Side chains at the interface of a minibinder and a plant PH domain

A phenylalanine sat exposed on a strand of the target, with aliphatic side chains nearby and charged ones around them. This surface belonged to the PH domain of phospholipase D zeta 2 from Arabidopsis thaliana, and the design facing it was a three-helix minibinder of 63 residues.

Target sequence: SKMKEGYVTVKHLRDVPGSDGVRCCLPTHCLGFFGTSWTKVWAVLKPGFLALLEDPFSGKLLDIMVFDTLGLQGTKESSEQPRLAEQVKEHNPLRFGFKVTSGDRTVRLRTTSSRKVKEWVKAVDEAGC

Starting binder: QRSEWERLLEQISELPGDREFRRRLEEARDAARGDPDIFRELLMPVVKEALAERERRRRARRQ

Predicted starting complex, target first:
Amino acid sequence: SKMKEGYVTVKHLRDVPGSDGVRCCLPTHCLGFFGTSWTKVWAVLKPGFLALLEDPFSGKLLDIMVFDTLGLQGTKESSEQPRLAEQVKEHNPLRFGFKVTSGDRTVRLRTTSSRKVKEWVKAVDEAGC
Amino acid sequence: QRSEWERLLEQISELPGDREFRRRLEEARDAARGDPDIFRELLMPVVKEALAERERRRRARRQ
Repeated sequence: SKMKEGYVTVKHLRDVPGSDGVRCCLPTHCLGFFGTSWTKVWAVLKPGFLALLEDPFSGKLLDIMVFDTLGLQGTKESSEQPRLAEQVKEHNPLRFGFKVTSGDRTVRLRTTSSRKVKEWVKAVDEAGC
Repeated sequence: QRSEWERLLEQISELPGDREFRRRLEEARDAARGDPDIFRELLMPVVKEALAERERRRRARRQ
């Protein structure tokens, strides 16, 4: 069952020259001089993962971030557990960002209002439980 | 098209989020190098194997 879905904008990471690499799996033009771009995608949040699709119609899967719920149970149960999602302070006050973490990978995302950022962050935390 | 991806995502939502499964998904994503058709082809056997393992565990518990 779905927990939340909607358009967000996701940050592409530039490939490291000469690496065996980890590439951004999203369709993108990487800006050669300054190295970043943002792409509108359809995000689908389900219990245990976040999927990014090219759009809601074609269904082409661009990325999937699987939360490590078994690893959290097996690691430790301290009061200072890492958050799966956090709001991010944007230099531009008309941008509303958050980040989502899966293992060692962190993905930067934007939406259209501060309220929607908070809704996404809460929903991701709930999907990780 | 859409129903195929919806089915795949539903199947993934039924699987445990363990470290090995996540590692295999990430390997498939990286090997696809941003091509969503290749990603689908690489992801399908990972999901199929995980579903088969879940089924084997269910049968073992039922005797």

Binder helix 1 laid L9, I12 and S13 against that phenylalanine, target F49. Helix 2 crossed target I64 and V66, and helix 3 met the stretch from target K60 to D63. Every structure and outcome here was computed, and none was measured in an experiment. Each variant was built from and compared with the template, meaning the best design up to that point.

The first variant carried S13A, replacing a helix 1 serine that rested against target K46 and F49. It was predicted to destabilize the complex severely. The binder could no longer be placed reliably, so there were no new contacts to examine. Alanine usually suits a helix, which suggested that the missing hydroxyl mattered, although no hydrogen bond to the target explained why.

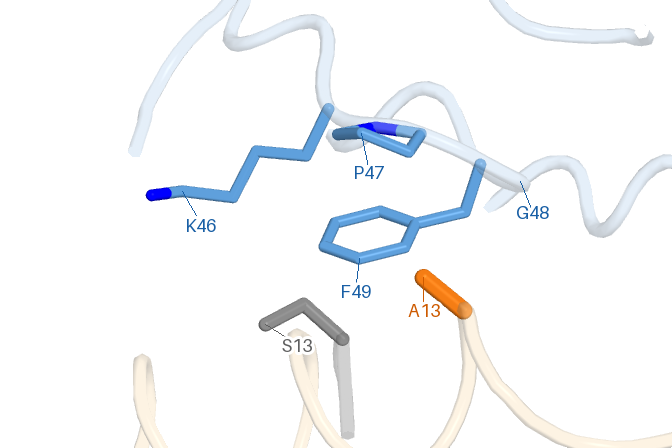
Binder replacement S13A beside target K46 and F49, with the old side chain in gray, the new one in orange and target residues in blue. Dashes in these pictures mark polar contacts in a single prediction; some don't hold up in repeat predictions, and the text doesn't count them.

Q1L and P36Y came together. Binder Q1 grazed target S58, while P36, in helix 3, lay against target K60. The pair was predicted to diminish binding greatly, and the binder's position became uncertain. A large aromatic ring may have fitted poorly where the compact proline had been, but this variant could not separate the two replacements.

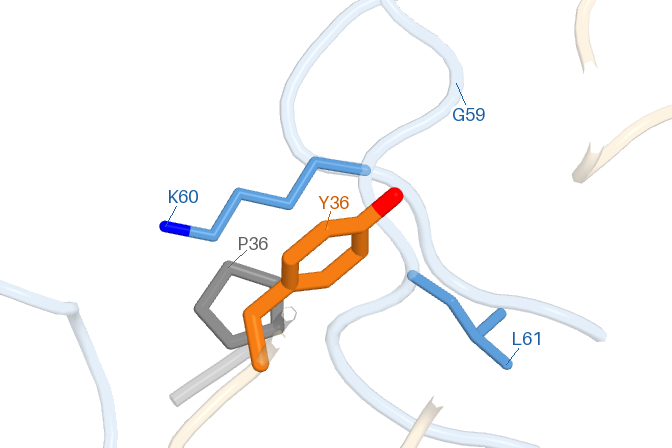
P36Y on the binder, near target G59, K60 and L61.

D18W replaced a binder loop aspartate that only brushed target L70. The prediction was a much less stable complex, with no dependable arrangement of the chains. So faint a contact did not account for the loss. Possibly the loop needed a small polar residue to hold its shape, or had no room for tryptophan.

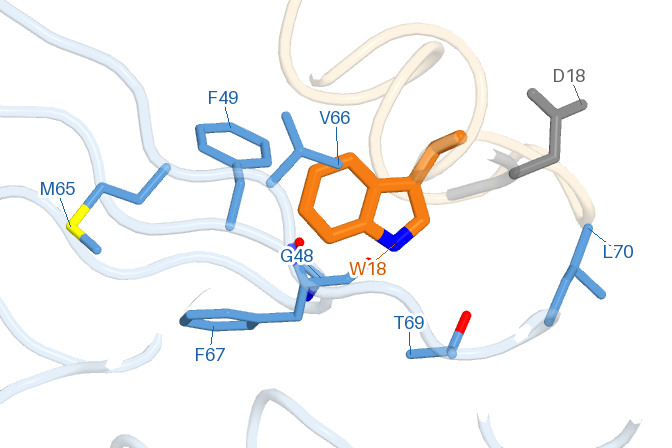
Binder D18W overlaid on the template's pose, with target F49, V66, F67 and L70.

The next variant combined Q1G with L15I. Binder Q1 had its marginal contact with target S58, and L15, in a loop, had no lasting partner on the target. Together the replacements were predicted to boost binding greatly, and both entered the template.

G1 skimmed target F57, S58 and G59, while I15 still made no consistent contact. The clearer changes lay elsewhere. Binder W5 moved onto target V44 and L53, giving up target L61 and a hydrogen bond to the G59 backbone. Binder F21 reached target V66, and binder S13 left target K46. A better hydrophobic seat for the tryptophan may have supplied the gain, but neither replacement could be credited alone.

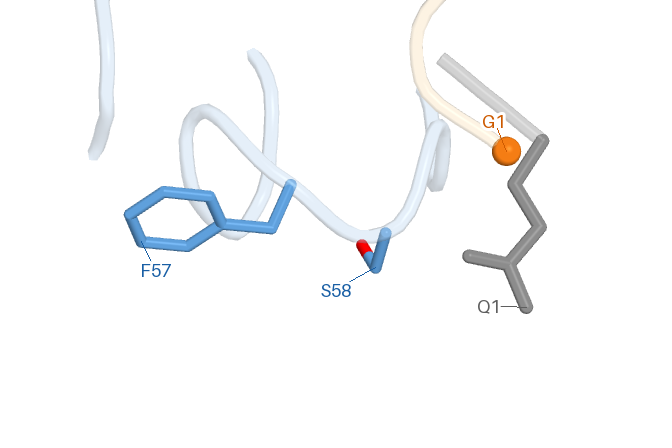
Q1G on the binder, next to target F57 and S58.

G1L then exchanged the new terminal glycine, which lightly touched target F57 through G59. This was predicted to destabilize the complex, so glycine stayed. The leucine found no regular partner. Binder W5 slid from target V44 and L53 to K60 and L61, and binder E10 lost its salt bridge to target K46, although binder R22 gained a hydrogen bond to target S102. A small, flexible first residue probably helped helix 1 settle, an example of how a peripheral position can influence contacts made by others.

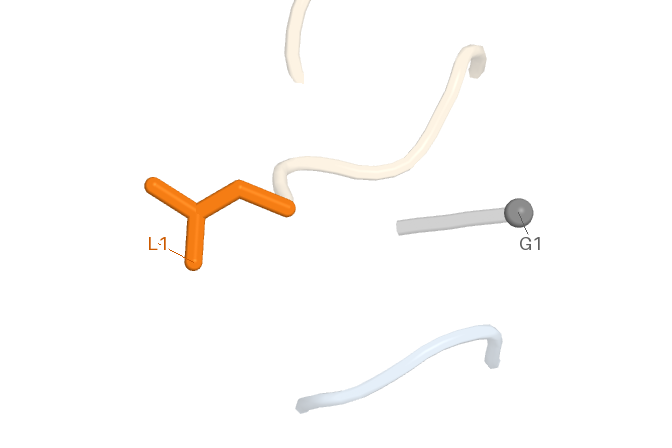
Binder G1L, with the old binder overlaid on the new pose and no target residue near enough to be drawn.

L9Y altered a helix 1 leucine nestled among target V44, K46, F49 and A51. Predicted binding diminished sharply, and no trustworthy placement emerged. That largely nonpolar hollow seemed sized for leucine, whereas tyrosine is longer and stiffer and carries a hydroxyl that is costly to bury.

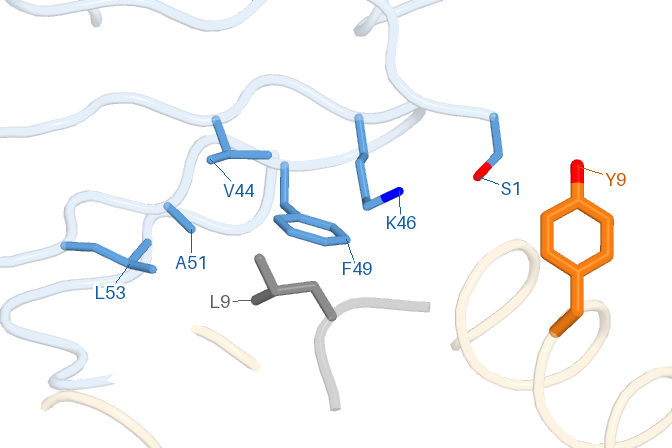
Binder L9Y superimposed on the template's pose, among target V44, K46, F49 and A51.

P36Y was next tried alone, in a template where the binder's proline contacted target K60 and L62. It was predicted to destabilize the complex strongly, leaving the docking unresolved. The tyrosine was therefore harmful even without Q1L. It may have crowded the target loop, or removed the backbone restraint that proline provides near the start of a helix.

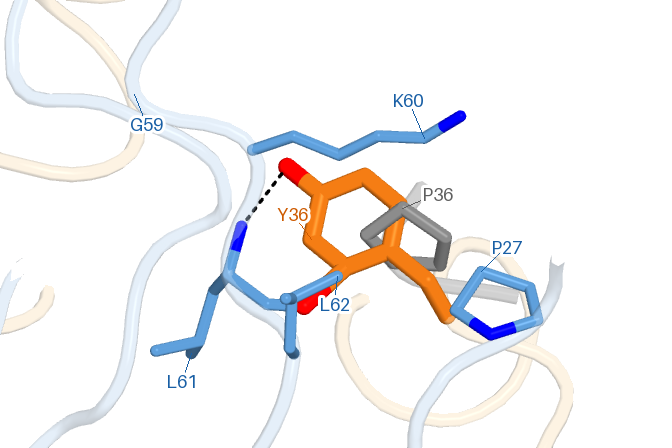
P36Y on the binder, with target P27, K60, L61 and L62.

P36D and D37G changed the same part of helix 3, where binder P36 leaned on target K60 and L62 and binder D37 formed a salt bridge with K60. This variant was predicted to diminish binding by a wide margin, and it gave no credible interface. Moving the negative charge back one position evidently did not preserve the fit. Lost proline packing, the lost salt bridge and glycine's tendency to loosen helices were all plausible causes.

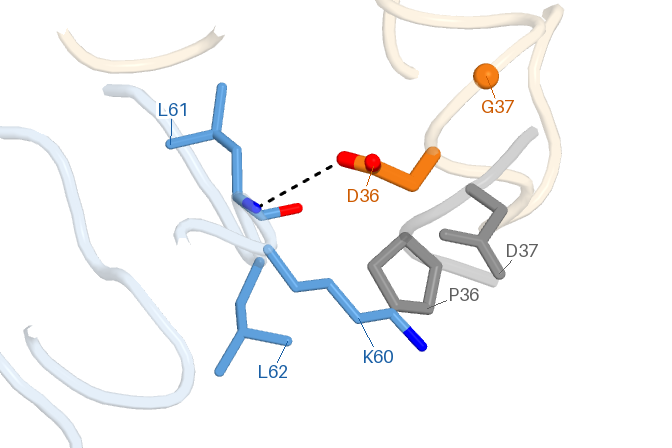
Binder P36D and D37G facing target K60, L61 and L62.

Another variant paired L9Y with F21D. Binder L9 occupied the hollow lined by target V44, K46, F49 and A51, and binder F21, in helix 2, touched target V66. The modelled complex was heavily destabilized and had no well-defined geometry. Because L9Y had already done as much alone, the result said little about aspartate at position 21.

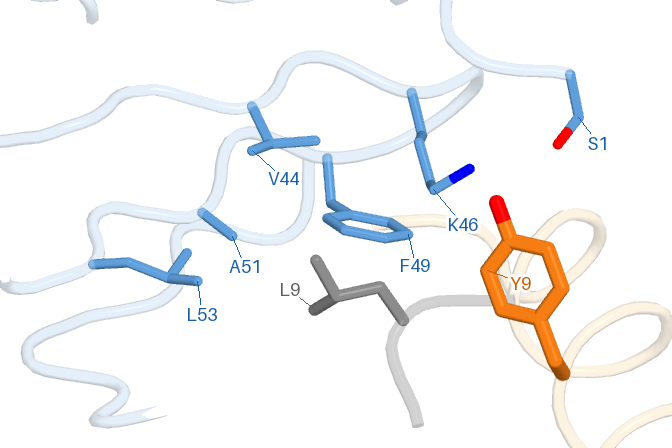
Binder L9Y from the paired variant, laid onto the template's pose beside target V44, K46, F49 and A51.

F21P changed only the binder phenylalanine that lay against target V66. It was predicted to diminish binding steeply, with no reliable contacts to inspect. Proline lacks the backbone amide hydrogen used in helical hydrogen bonds, so distortion of helix 2 may have mattered more than the loss of that contact.

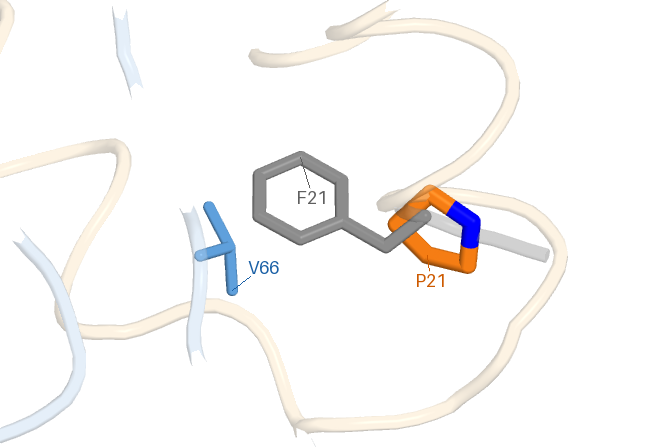
Binder F21P overlaid on the template's pose, near target V66.

R22Y replaced a helix 2 arginine that lay along target V66 and D68 and formed a salt bridge with the aspartate. A large destabilization was predicted, and the binder had no convincing position. The replacement removed a charge and added a rigid ring at once. Poor accommodation of the ring was one reasonable explanation, and the result alone did not show that the salt bridge was needed.

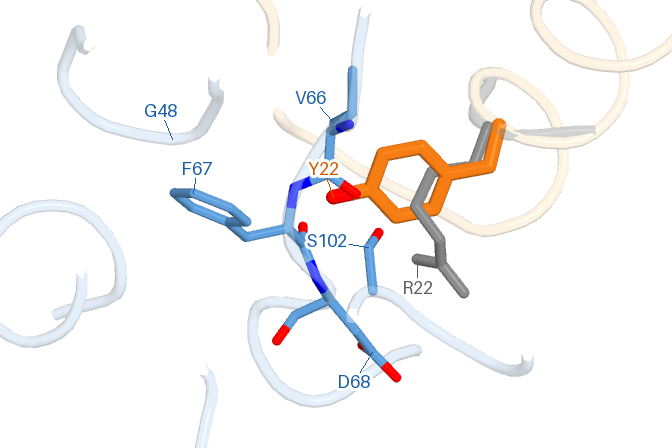
Binder R22Y set onto the template's pose, with target V66, F67, D68 and S102.

G17K added a long side chain at a binder loop glycine that had only glancing contact with target V66, F67, D68 and T69. The replacement was predicted to stabilize the complex greatly, and it joined Q1G and L15I in the template.

K17 lay across target F49 and V66 without forming a salt bridge, which suggested that its hydrocarbon stem was useful for covering nonpolar surface. Farther away, binder R2 gained a salt bridge to target E5 and a main-chain hydrogen bond with target F57, and binder W5 reached target W42. Binder I12 lost touch with target I64, as did binder F21 with target V66. The benefit may thus have included a broader reseating of the binder.

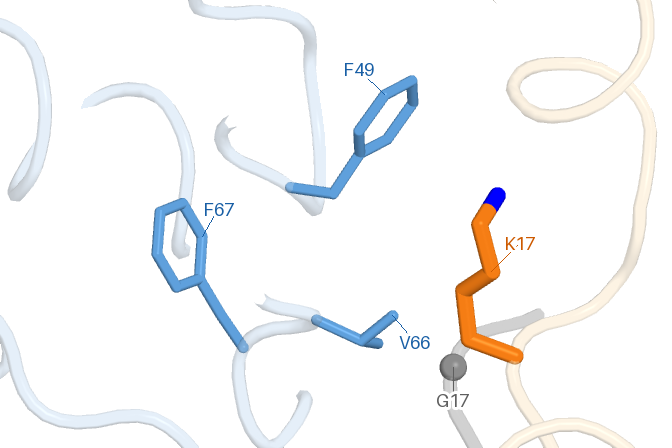
G17K on the binder, alongside target F49, V66 and F67.

E6R and E49A were then made together. Binder E6, in helix 1, formed a salt bridge with target K2, while binder E49, in helix 3, had no persistent target contact. Predicted binding was essentially unchanged, and neither replacement was kept. R6 paired with target E5, and A49 remained unengaged. Binder R2 lost its own bridge to E5 but also escaped the nearby positive charge of target K2, so the electrostatic gains and losses may have cancelled.

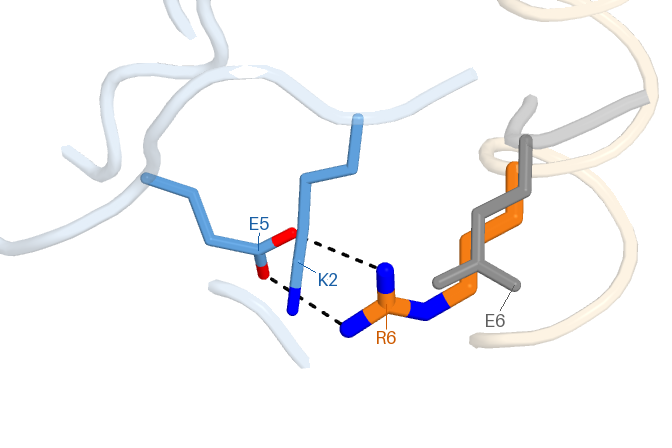
Binder E6R opposite target K2 and E5.

I12M exchanged a branched helix 1 residue that pressed on target F49. Methionine was predicted to diminish binding, and the template kept isoleucine. M12 touched both target F49 and I64, but binder F39 lost target I64, binder W5 lost target W42, and the bridge between binder E6 and target K2 disappeared. The longer side chain seemed to gain its contact at the expense of the wider fit.

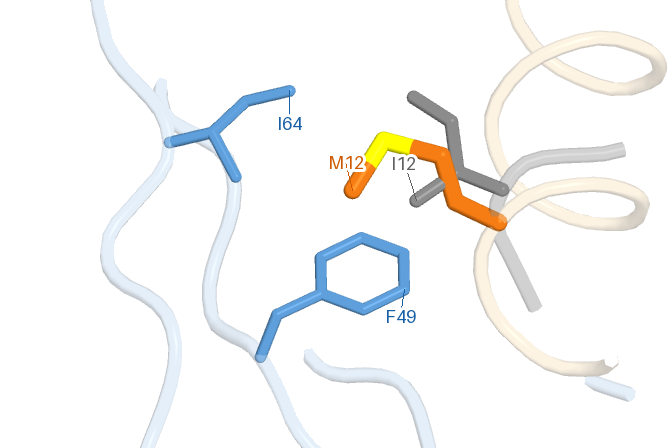
I12M on the binder, against target F49 and I64.

I12E put an acid in place of the same isoleucine beside target F49. This was predicted to destabilize the complex profoundly, and the chains had no clear way of meeting. A carboxylate would probably have had to shed water against the aromatic ring while receiving little in return.

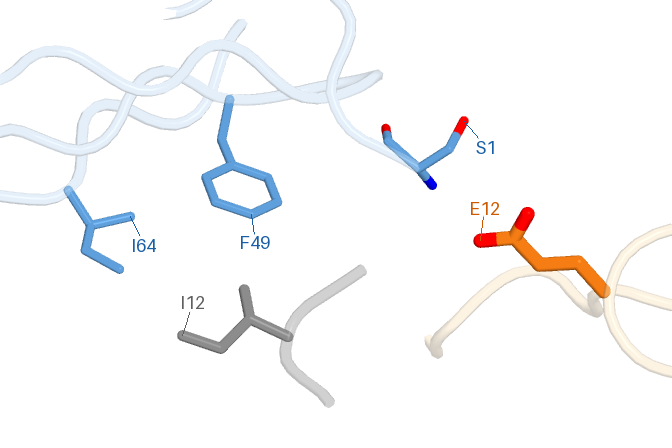
Binder I12E superimposed on the template's pose, with target S1, F49 and I64.

R22V shortened the binder arginine that contacted target V66 and paired with target D68. The predicted stability of the complex stayed about level, and the template retained arginine. V22 still touched V66 but had no salt bridge, while binder E10 gained a hydrogen bond to the backbone of target S1. Read alongside R22Y, this suggested that the charge was dispensable and that tyrosine's size or shape had been the problem.

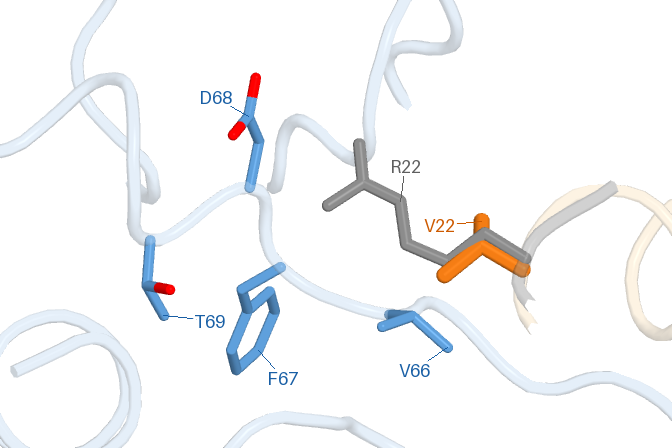
Binder R22V near target V66, F67, D68 and T69.

The best design overall carried Q1G, L15I and G17K. Its interface was modelled with confidence, and it was predicted to bind far better than the starting binder.

Final binder: GRSEWERLLEQISEIPKDREFRRRLEEARDAARGDPDIFRELLMPVVKEALAERERRRRARRQ

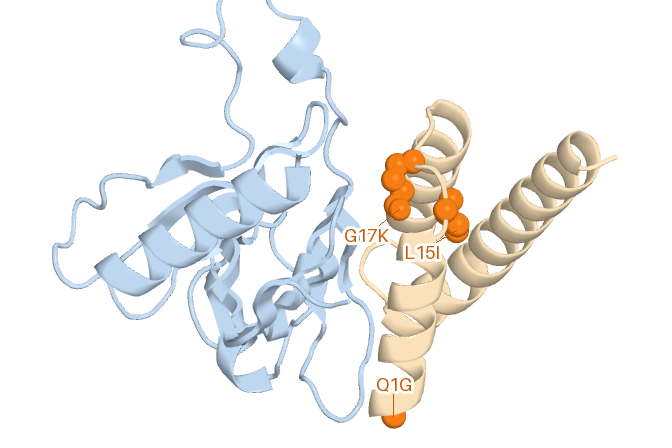
The whole final complex, with the target in pale blue, the binder in pale orange and the replacements Q1G, L15I and G17K as orange spheres.

The predictions favored a binder that covered the target's nonpolar strand surface with closely fitted side chains. On helix 1, that meant tryptophan at position 5 against target W42, V44 and L53, leucine at 9 in the hollow beside target F49, and isoleucine at 12 on F49 itself. A long lysine at binder position 17 spanned target F49 and V66, while binder L25 and F39 covered target I64 and compact P36 met target K60 and L62. Glycine was preferred to leucine at binder position 1, and serine to alanine at 13 in the starting design. The roles of binder W5, L25 and F39 rested on modelled contacts alone, since they were never replaced.

Around this core, the favored design paired binder R2, E6, E10, R22, R29 and D37 with target E5, K2, K46, D68, D63 and K60, respectively. Some of these pairs appeared negotiable, since binder position 22 tolerated valine and position 6 tolerated arginine alongside E49A. The predictions argued against large aromatic replacements at binder positions 9, 18, 22 and 36, methionine or an acid at 12, proline at 21, and exchanging P36 and D37 together for aspartate and glycine.